A glycine lies exposed on a helix of this target, a Dabb family protein, leaving a gap among arginine and glutamate side chains, with a β-strand close by. The binder is a nanobody, numbered sequentially along its chain rather than by an antibody scheme. All structures and binding outcomes here are computed, not measured.

Target: MIRNITLVRARSGHDRARMQDILAQLRAMRIRGMIGLWAGSDLGLREGNWDYGIVADLDDAEAYRRYDTDAEHNRIRGELAPLVEQIARSQIEV

Starting nanobody: QVQLVESGGGLVQAGGTLKLSCAASGSISILLIMAWYRQAPGKQRELVASIYEDGTTQYADSVKGRFTISKDNAENTLYLRMNSLKPEDTAVYYCKAYYEEGNYINAYWGQGTQVTVSS

Predicted complex (target, then binder):
């Protein structure tokens, strides 16, 4: 199983209500071989944290390819772009 | 770094057609979304149409059915074909693109091209 981890650093002054709508759209995605998706605002438990986290659990590399090339996911990725300054990614085996 | 250069603006009579182009040049970047915006005198800049990396498109209600956004990936060029133009479409039209460049998502704007629709 692949755990896809995405950290988001938002642009200064980004529309937070719009961001929450986009995160809700991510959580609502249904893609074959995606076990689940969790997304939310950082809790602020440590200074210097990134602003949002997105975790998607995927069955295997084929499921990851479906996730990465999914049309709805790509549209949401484009909707995120105006609000986001930086993205960091890691895919780990679990 | 990406540079965006618009062309194709001009003066046209109501009911006419124009085709805008936006040539993108620059480095190795992952395109996330390209869009056309417009700004009429005294108004805020507004989204007209957008096109995603996979070719999916979205339009503002005011232009739906009249305008067509498209892109040529081989030429890195964005287009806006504007049919049935109205005086209300008079504005400076801007190309905008978001690229993923390393860990950053960077926005680029063109300089704009003037579209004037006379009655």
């Amino acid at each position: 199983m692949i755990r896809n981890i995405t950290l988001v650093r938002a642009r200064s002054g980004h529309d937070r209500a719009r961001m929450q709508d986009i995160l809700a759209q991510l959580r609502a995605m249904r893609i074959r071989g995606m076990i689940g998706l969790w997304a939310g605002s950082d809790l602020g438990l440590r200074e210097g944290n990134w602003d949002y986290g997105i975790v998607a659990d995927l069955d295997d590399a084929e499921a990851y390819r479906r996730y990465d090339t999914d049309a709805e996911h790509n549209r949401i990725r484009g909707e995120l772009a105006p609000l986001v300054e930086q993205i960091a990614r890691s895919q780990i085996e679990v | 770094q990406v540079q965006l250069v618009e062309s194709g603006g001009g003066l046209v009579q109501a009911g006419g057609t124009l085709k805008l182009s936006c040539a993108a040049s620059g480095s190795i970047s992952i395109l996330l979304i390209m869009a056309w915006y417009r700004q009429a005198p005294g108004k805020q800049r507004e989204l007209v149409a957008s096109i995603y990396e996979d070719g999916t498109t979205q339009y503002a209600d005011s232009v739906k059915g009249r305008f067509t956004i498209s892109k040529d990936n081989a030429e890195n060029t964005l287009y806006l074909r504007m049919n049935s133009l109205k005086p209300e479409d008079t504005a400076v039209y801007y190309c905008k693109a978001y690229y993923e460049e390393g860990n950053y998502i960077n926005a680029y704007w063109g300089q704009g091209t003037q579209v004037t629709v006379s009655s």

At the start, the binder's CDR1 and CDR2 cover the target helix around that glycine, G78. CDR3 rests on target A81 and P82 and pairs backbone to backbone with the strand at E85 and I87.

## Round 1: I33V

The I33V variant looks like a far better binder than the starting design in the prediction, and becomes the current lead. This CDR1 residue sits against target G78 before and after, so the contacts do not explain the gain. Valine is one carbon smaller and may let the loop settle closer to the helix.

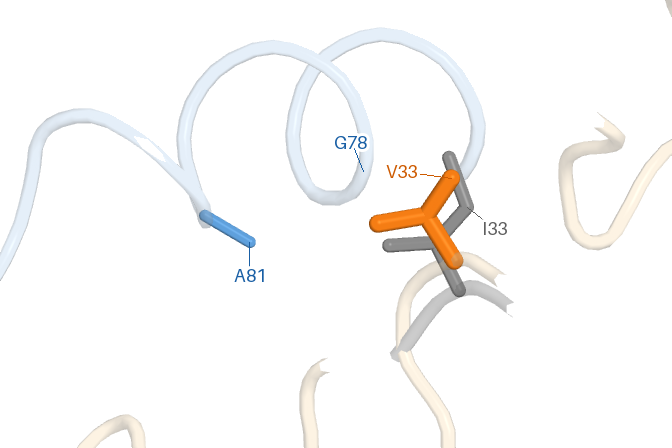
I33V near target G78 and A81, with the old side chain gray, the new one orange and target residues blue. Only one of the repeated predictions is pictured each time, with dashes for its possible hydrogen bonds; the discussion ignores those that don't recur across predictions.

## Round 2: N103T

The N103T variant's predicted binding parallels the current lead's, and the mutation is not kept. This CDR3 position retains its backbone hydrogen bond to target I87, and threonine adds a hydrogen bond to Q86, apparently worth little on its own.

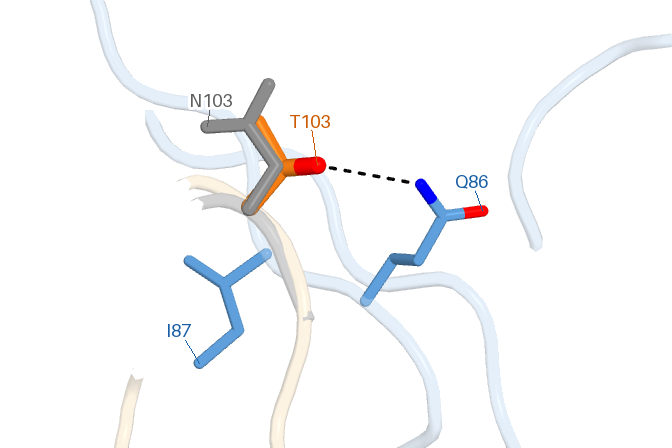
N103T beside target Q86 and I87.

## Round 3: D54F/Q58K/N103T/I105V

Next comes D54F/Q58K/N103T/I105V. It helps predicted binding, and all four mutations carry forward. In CDR2, position 54 shifts from target A71 and R75 to T69 and N74. Binder K58 forms a salt bridge with target E79, which glutamine only grazed.

In CDR3, T103 again bonds to target Q86, while V105 keeps isoleucine's backbone bonds and its nonpolar contacts with target A81, V84 and I87. Elsewhere, binder L32 reaches target R77, Y52 gains a hydrogen bond to target E79, and Y104 loses one to target Q86. No single mutation can take the credit.

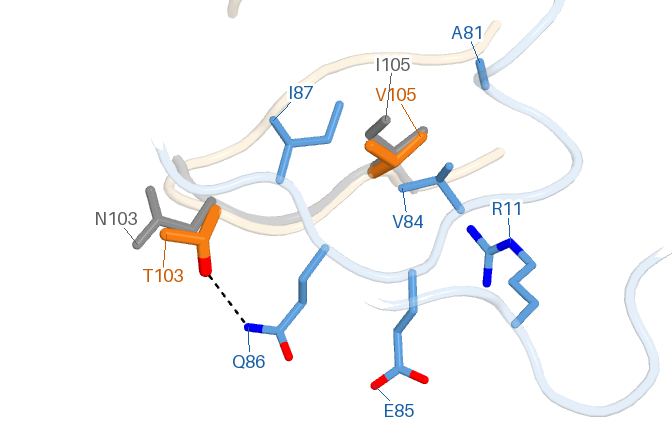
I105V and N103T with target R11, A81 and V84 through I87.

## Round 4: Y98K

Y98K looks like a far worse binder than the current lead in the model, and is dropped. The CDR3 tyrosine lies against target A81 and P82; with lysine, the nanobody cannot be placed reliably. A flexible, charged chain is probably a poor substitute for a flat ring on this nonpolar patch.

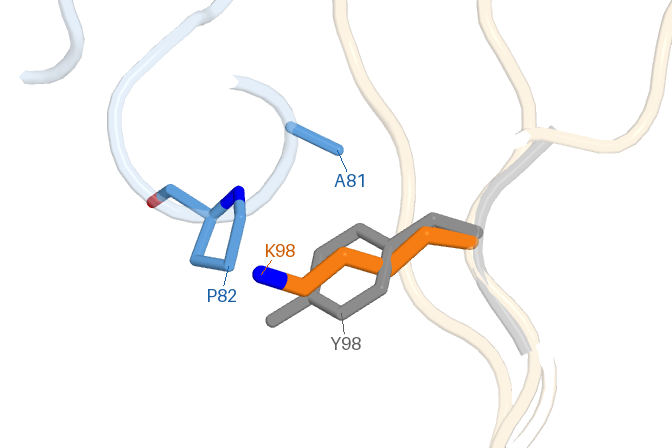
Y98K overlaid on the earlier pose, near target A81 and P82.

## Round 5: I30R

The I30R variant's predicted binding outperforms the current lead, which it replaces. Isoleucine at this CDR1 position has no lasting contact with the target. Arginine reaches target D68, making a salt bridge and a hydrogen bond to its backbone, and binder Y104 also meets target E85. The added reach plausibly outweighs the nearby positive charge of target R77.

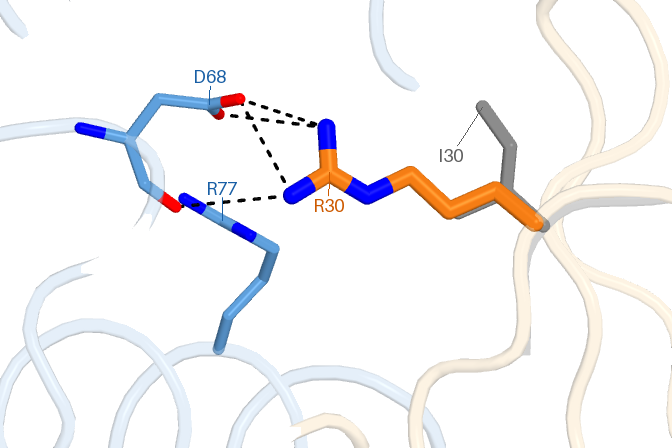
I30R with target D68 and R77.

## Round 6: Y52Q/E53Q/T103S/N106Y

Consider Y52Q/E53Q/T103S/N106Y. It hurts predicted binding badly, and none of it is kept. In CDR2, Q52 still touches target R75 and G78 and bonds to E79, but has no ring to cover the helix. Q53 gives up glutamate's hydrogen bonds to target N74 and its salt bridge with R77.

In CDR3, S103 loses the bond to target Q86, and position 106 only brushes target R11 either way. Binder R30 also loses its salt bridge with target D68. The losses are too scattered to pin on one mutation.

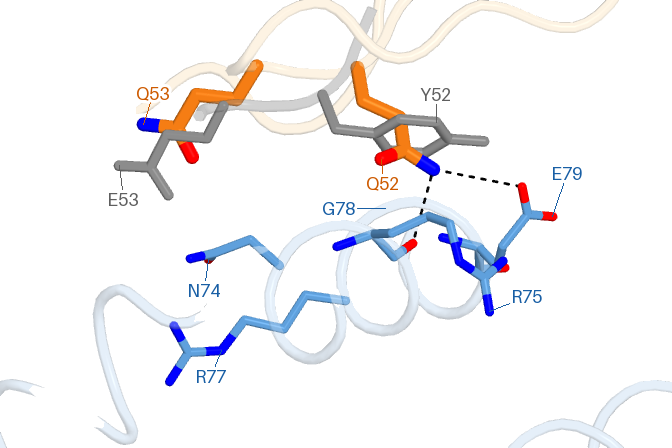
Y52Q and E53Q with target N74, R75 and R77 through E79.

## Round 7: F54Y/T56I/E100L

The F54Y/T56I/E100L variant is predicted to be a better binder and becomes the current lead. In CDR2, Y54 adds target A71 to its contacts with T69 and N74, while I56 touches both A71 and R75, where threonine met only R75. In CDR3, L100 abandons a salt bridge with target R89 and merely skims I87.

Binder E53 loses its polar links to target N74 and R77, while T103 and V105 gain contact with the target strand. Broader nonpolar contact may more than repay the lost bonds, though the mutations are not tested separately.

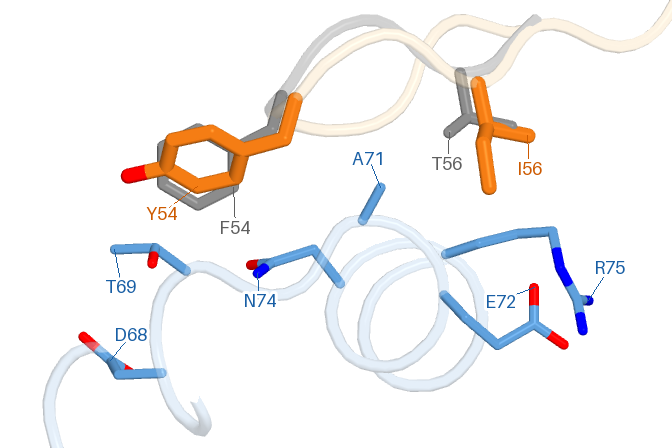
F54Y and T56I with target T69, A71, N74 and R75.

## Round 8: I56Y/L100R/Y104S

The I56Y/L100R/Y104S variant's computed binding greatly underperforms the current lead, so it is discarded. The model settles on no dependable arrangement. Tyrosine might crowd target A71 and R75, arginine might be repelled by target R89, and serine removes the ring that rested on target Q86. Any of these could contribute.

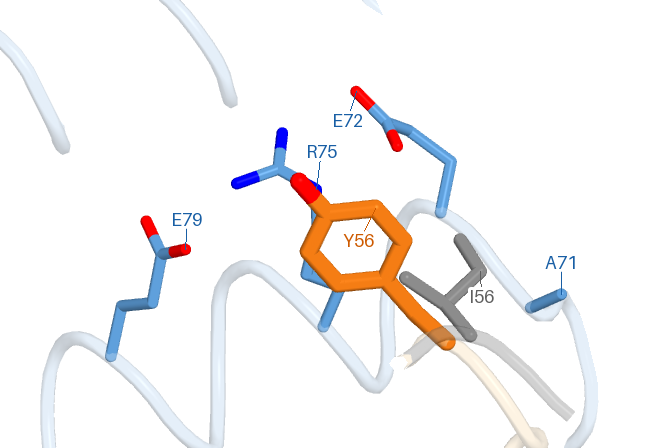
I56Y overlaid on the earlier pose, near target A71, E72, R75 and E79.

## Round 9: Y98W

Now take Y98W. It sharply hurts predicted binding and is left behind. Tyrosine's contact with target A81 and P82 gives way to an uncertain docking position. Aromatic character alone is evidently not enough, perhaps because the larger indole does not fit.

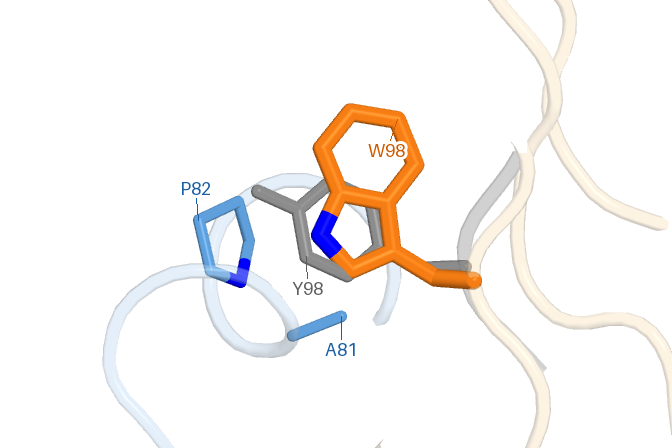
Y98W beside target A81 and P82.

## Round 10: Y52N/Y98G/Y104F

Y52N/Y98G/Y104F looks like a far worse binder in the prediction, and the current lead stays. No trustworthy complex emerges. The variant removes the rings covering target R75, G78 and E79 (binder Y52) and target A81 and P82 (binder Y98). Those losses likely obscure any effect of the milder Y104F beside target Q86.

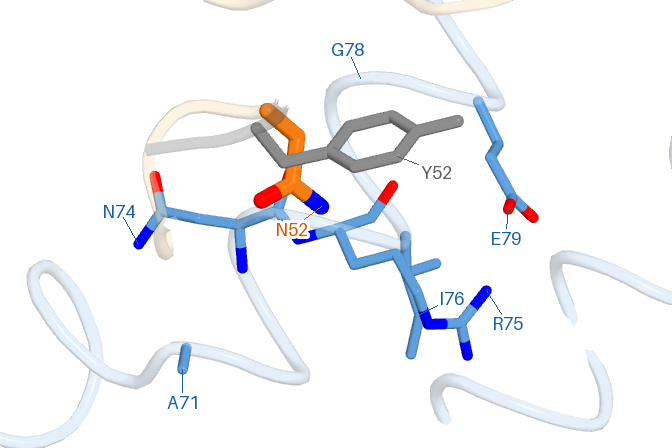
Y52N overlaid on the earlier pose, near target N74, R75, G78 and E79.

## Round 11: L32F/Y52R/Y98K

Predicted binding of L32F/Y52R/Y98K falls far below the current lead's, and it is dropped. Its placement is unresolved. Phenylalanine adds bulk where CDR1's leucine meets target R77 and A81, and arginine brings positive charge toward target R75. Y98K is already damaging alone, so the other two cannot be judged.

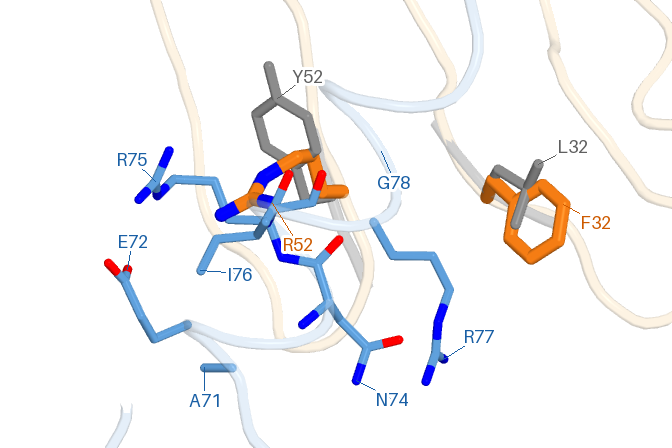
Y52R and L32F overlaid on the earlier pose, near target R75, R77 and G78.

## Round 12: R30K/Y54T/K58R

Turn to R30K/Y54T/K58R. It hurts predicted binding severely and is not kept. Binder K30 loses the salt bridge with target D68 yet stays near positive R77. T54 no longer reaches target T69, and binder E53 loses contact with N74. R58 preserves the bridge to target E79, so the weakened hold around D68 and T69 seems the likelier cause.

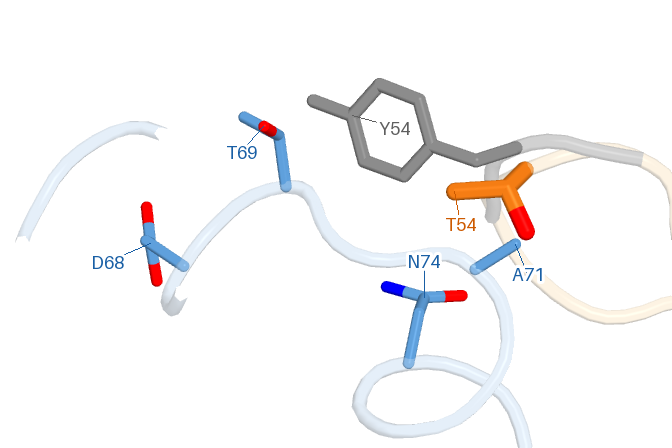
Y54T with target D68, T69, A71 and N74.

## Round 13: Y52F/Y98K/T103V/V105Q

The Y52F/Y98K/T103V/V105Q variant is modelled as a far worse binder than the current lead and is set aside. It has no reliable fit to the target. F52 lacks tyrosine's hydroxyl, V103 cannot make threonine's side-chain bond to target Q86, and Q105 puts a polar group where valine met target A81, V84 and I87. Y98K alone could account for the result.

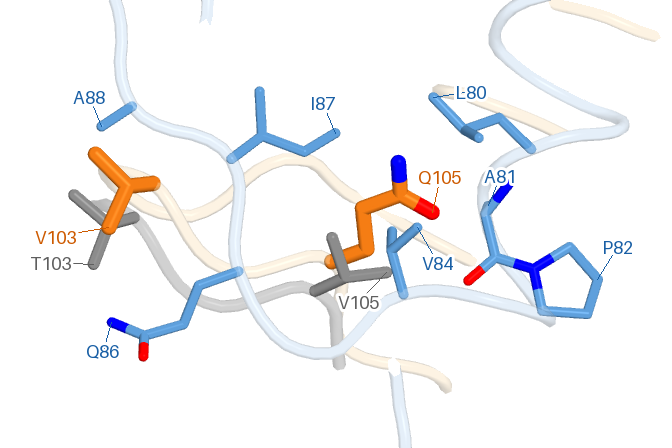
V105Q and T103V overlaid on the earlier pose, near target A81, V84, Q86 and I87.

## Round 14: L32R/Y52F/Y98L/Y104R

Predicted binding of L32R/Y52F/Y98L/Y104R trails the current lead by a wide margin, and nothing carries forward. The new contacts cannot be read with confidence. R32 replaces a leucine that touched positive target R77, F52 keeps a ring, and L98 and R104 remove the rings against target P82 and Q86. Their separate effects are unknown.

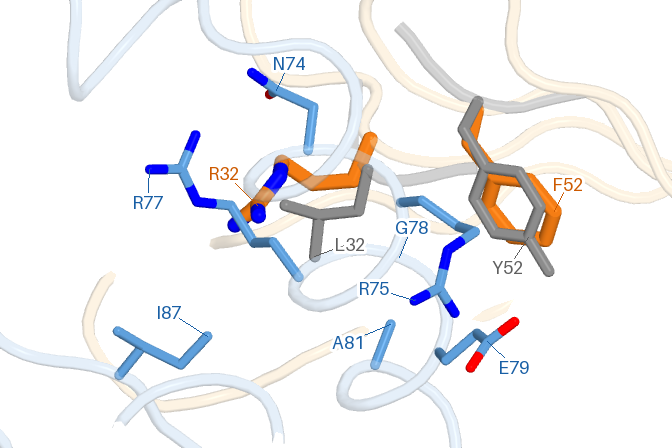
L32R and Y52F overlaid on the earlier pose, near target R75, R77, G78 and A81.

## Round 15: Y98I

Then comes Y98I. It hurts predicted binding greatly and is discarded. Isoleucine hardly reaches target A81 and P82, while binder T103 loses contact with target A88 and V105 with target E85. Together with the lysine and tryptophan results, this suggests that tyrosine's particular shape matters and may help seat the rest of CDR3.

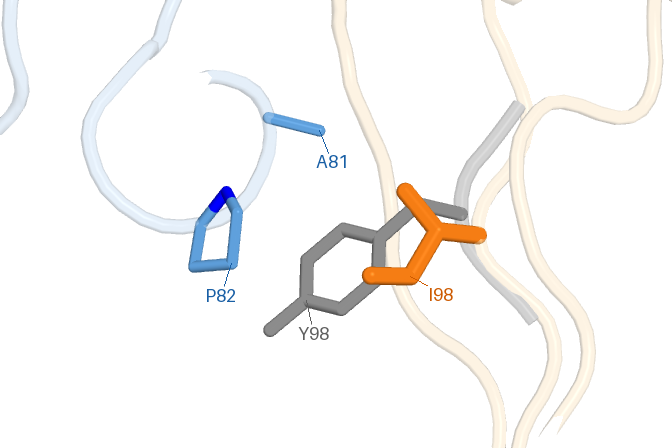
Y98I beside target A81 and P82.

## Round 16: E53S

E53S looks like neither a better nor a worse binder in the prediction, so the current lead stands. Serine touches target N74 as glutamate does, although binder L32 loses contact with target R77. With its salt bridge gone since round 7, the glutamate's charge appears dispensable.

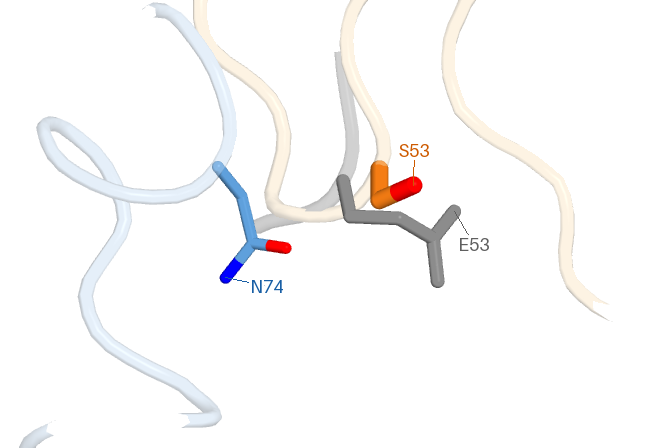
E53S beside target N74.

## Round 17: R30Y

The R30Y variant's predicted binding parallels the current lead's, and R30 stays. Tyrosine gives up the salt bridge with target D68 but lies against R77 and hydrogen bonds to it, removing a like-charge pairing. Either way of engaging this area seems to serve.

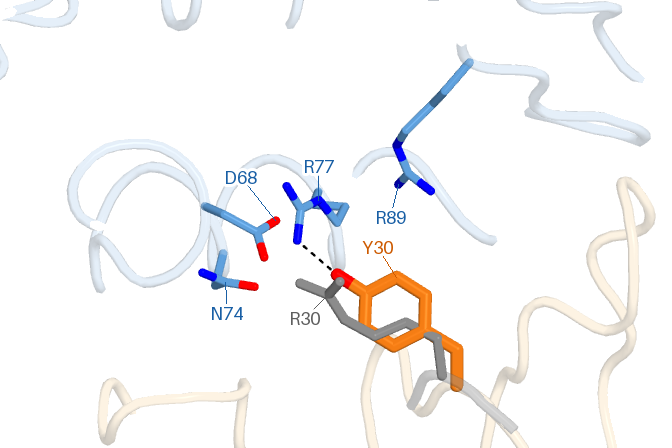
R30Y with target D68, N74, R77 and R89.

## What the target wants

The best design is the round 7 lead, carrying I30R/I33V/D54Y/T56I/Q58K/E100L/N103T/I105V. It is predicted to bind far better than the start, with a confidently modelled interface.

Final nanobody: QVQLVESGGGLVQAGGTLKLSCAASGSISRLLVMAWYRQAPGKQRELVASIYEYGITKYADSVKGRFTISKDNAENTLYLRMNSLKPEDTAVYYCKAYYLEGTYVNAYWGQGTQVTVSS

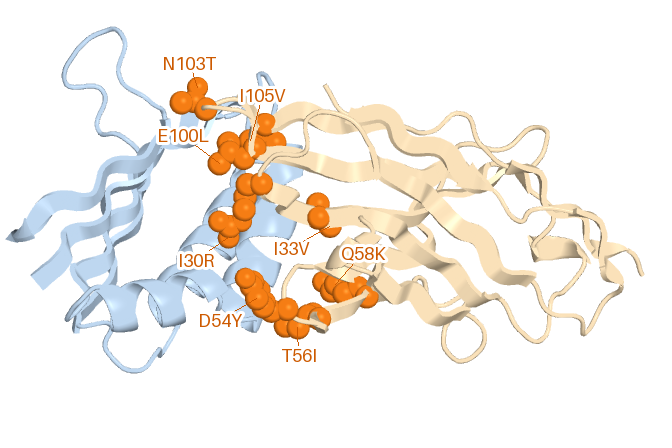
The final complex, with the target pale blue, the binder pale orange and the side chains that differ from the start as orange spheres.

The predictions most clearly favor tyrosine at binder position 98, against target A81 and P82, and valine over isoleucine at 33, facing target G78. At 30 they favor a side chain that engages the target, either arginine to D68 or tyrosine to R77. Position 53 accepts glutamate or serine.

With less certainty, since these are only varied in groups, they favor binder L32 and Y52 on the helix, an aromatic at 54 over target T69 and N74, isoleucine at 56 against target A71 and R75, and a positive charge at 58 for target E79. Along the target strand, the favored designs keep backbone pairing through binder 103 and 105, with tyrosine at 104 and a branched nonpolar residue at 105.

The predictions argue against replacing binder Y98 and, more tentatively, against stripping the rings from 52, 54 or 104, or adding arginine at 32, 52 or 100, near the target's own arginines.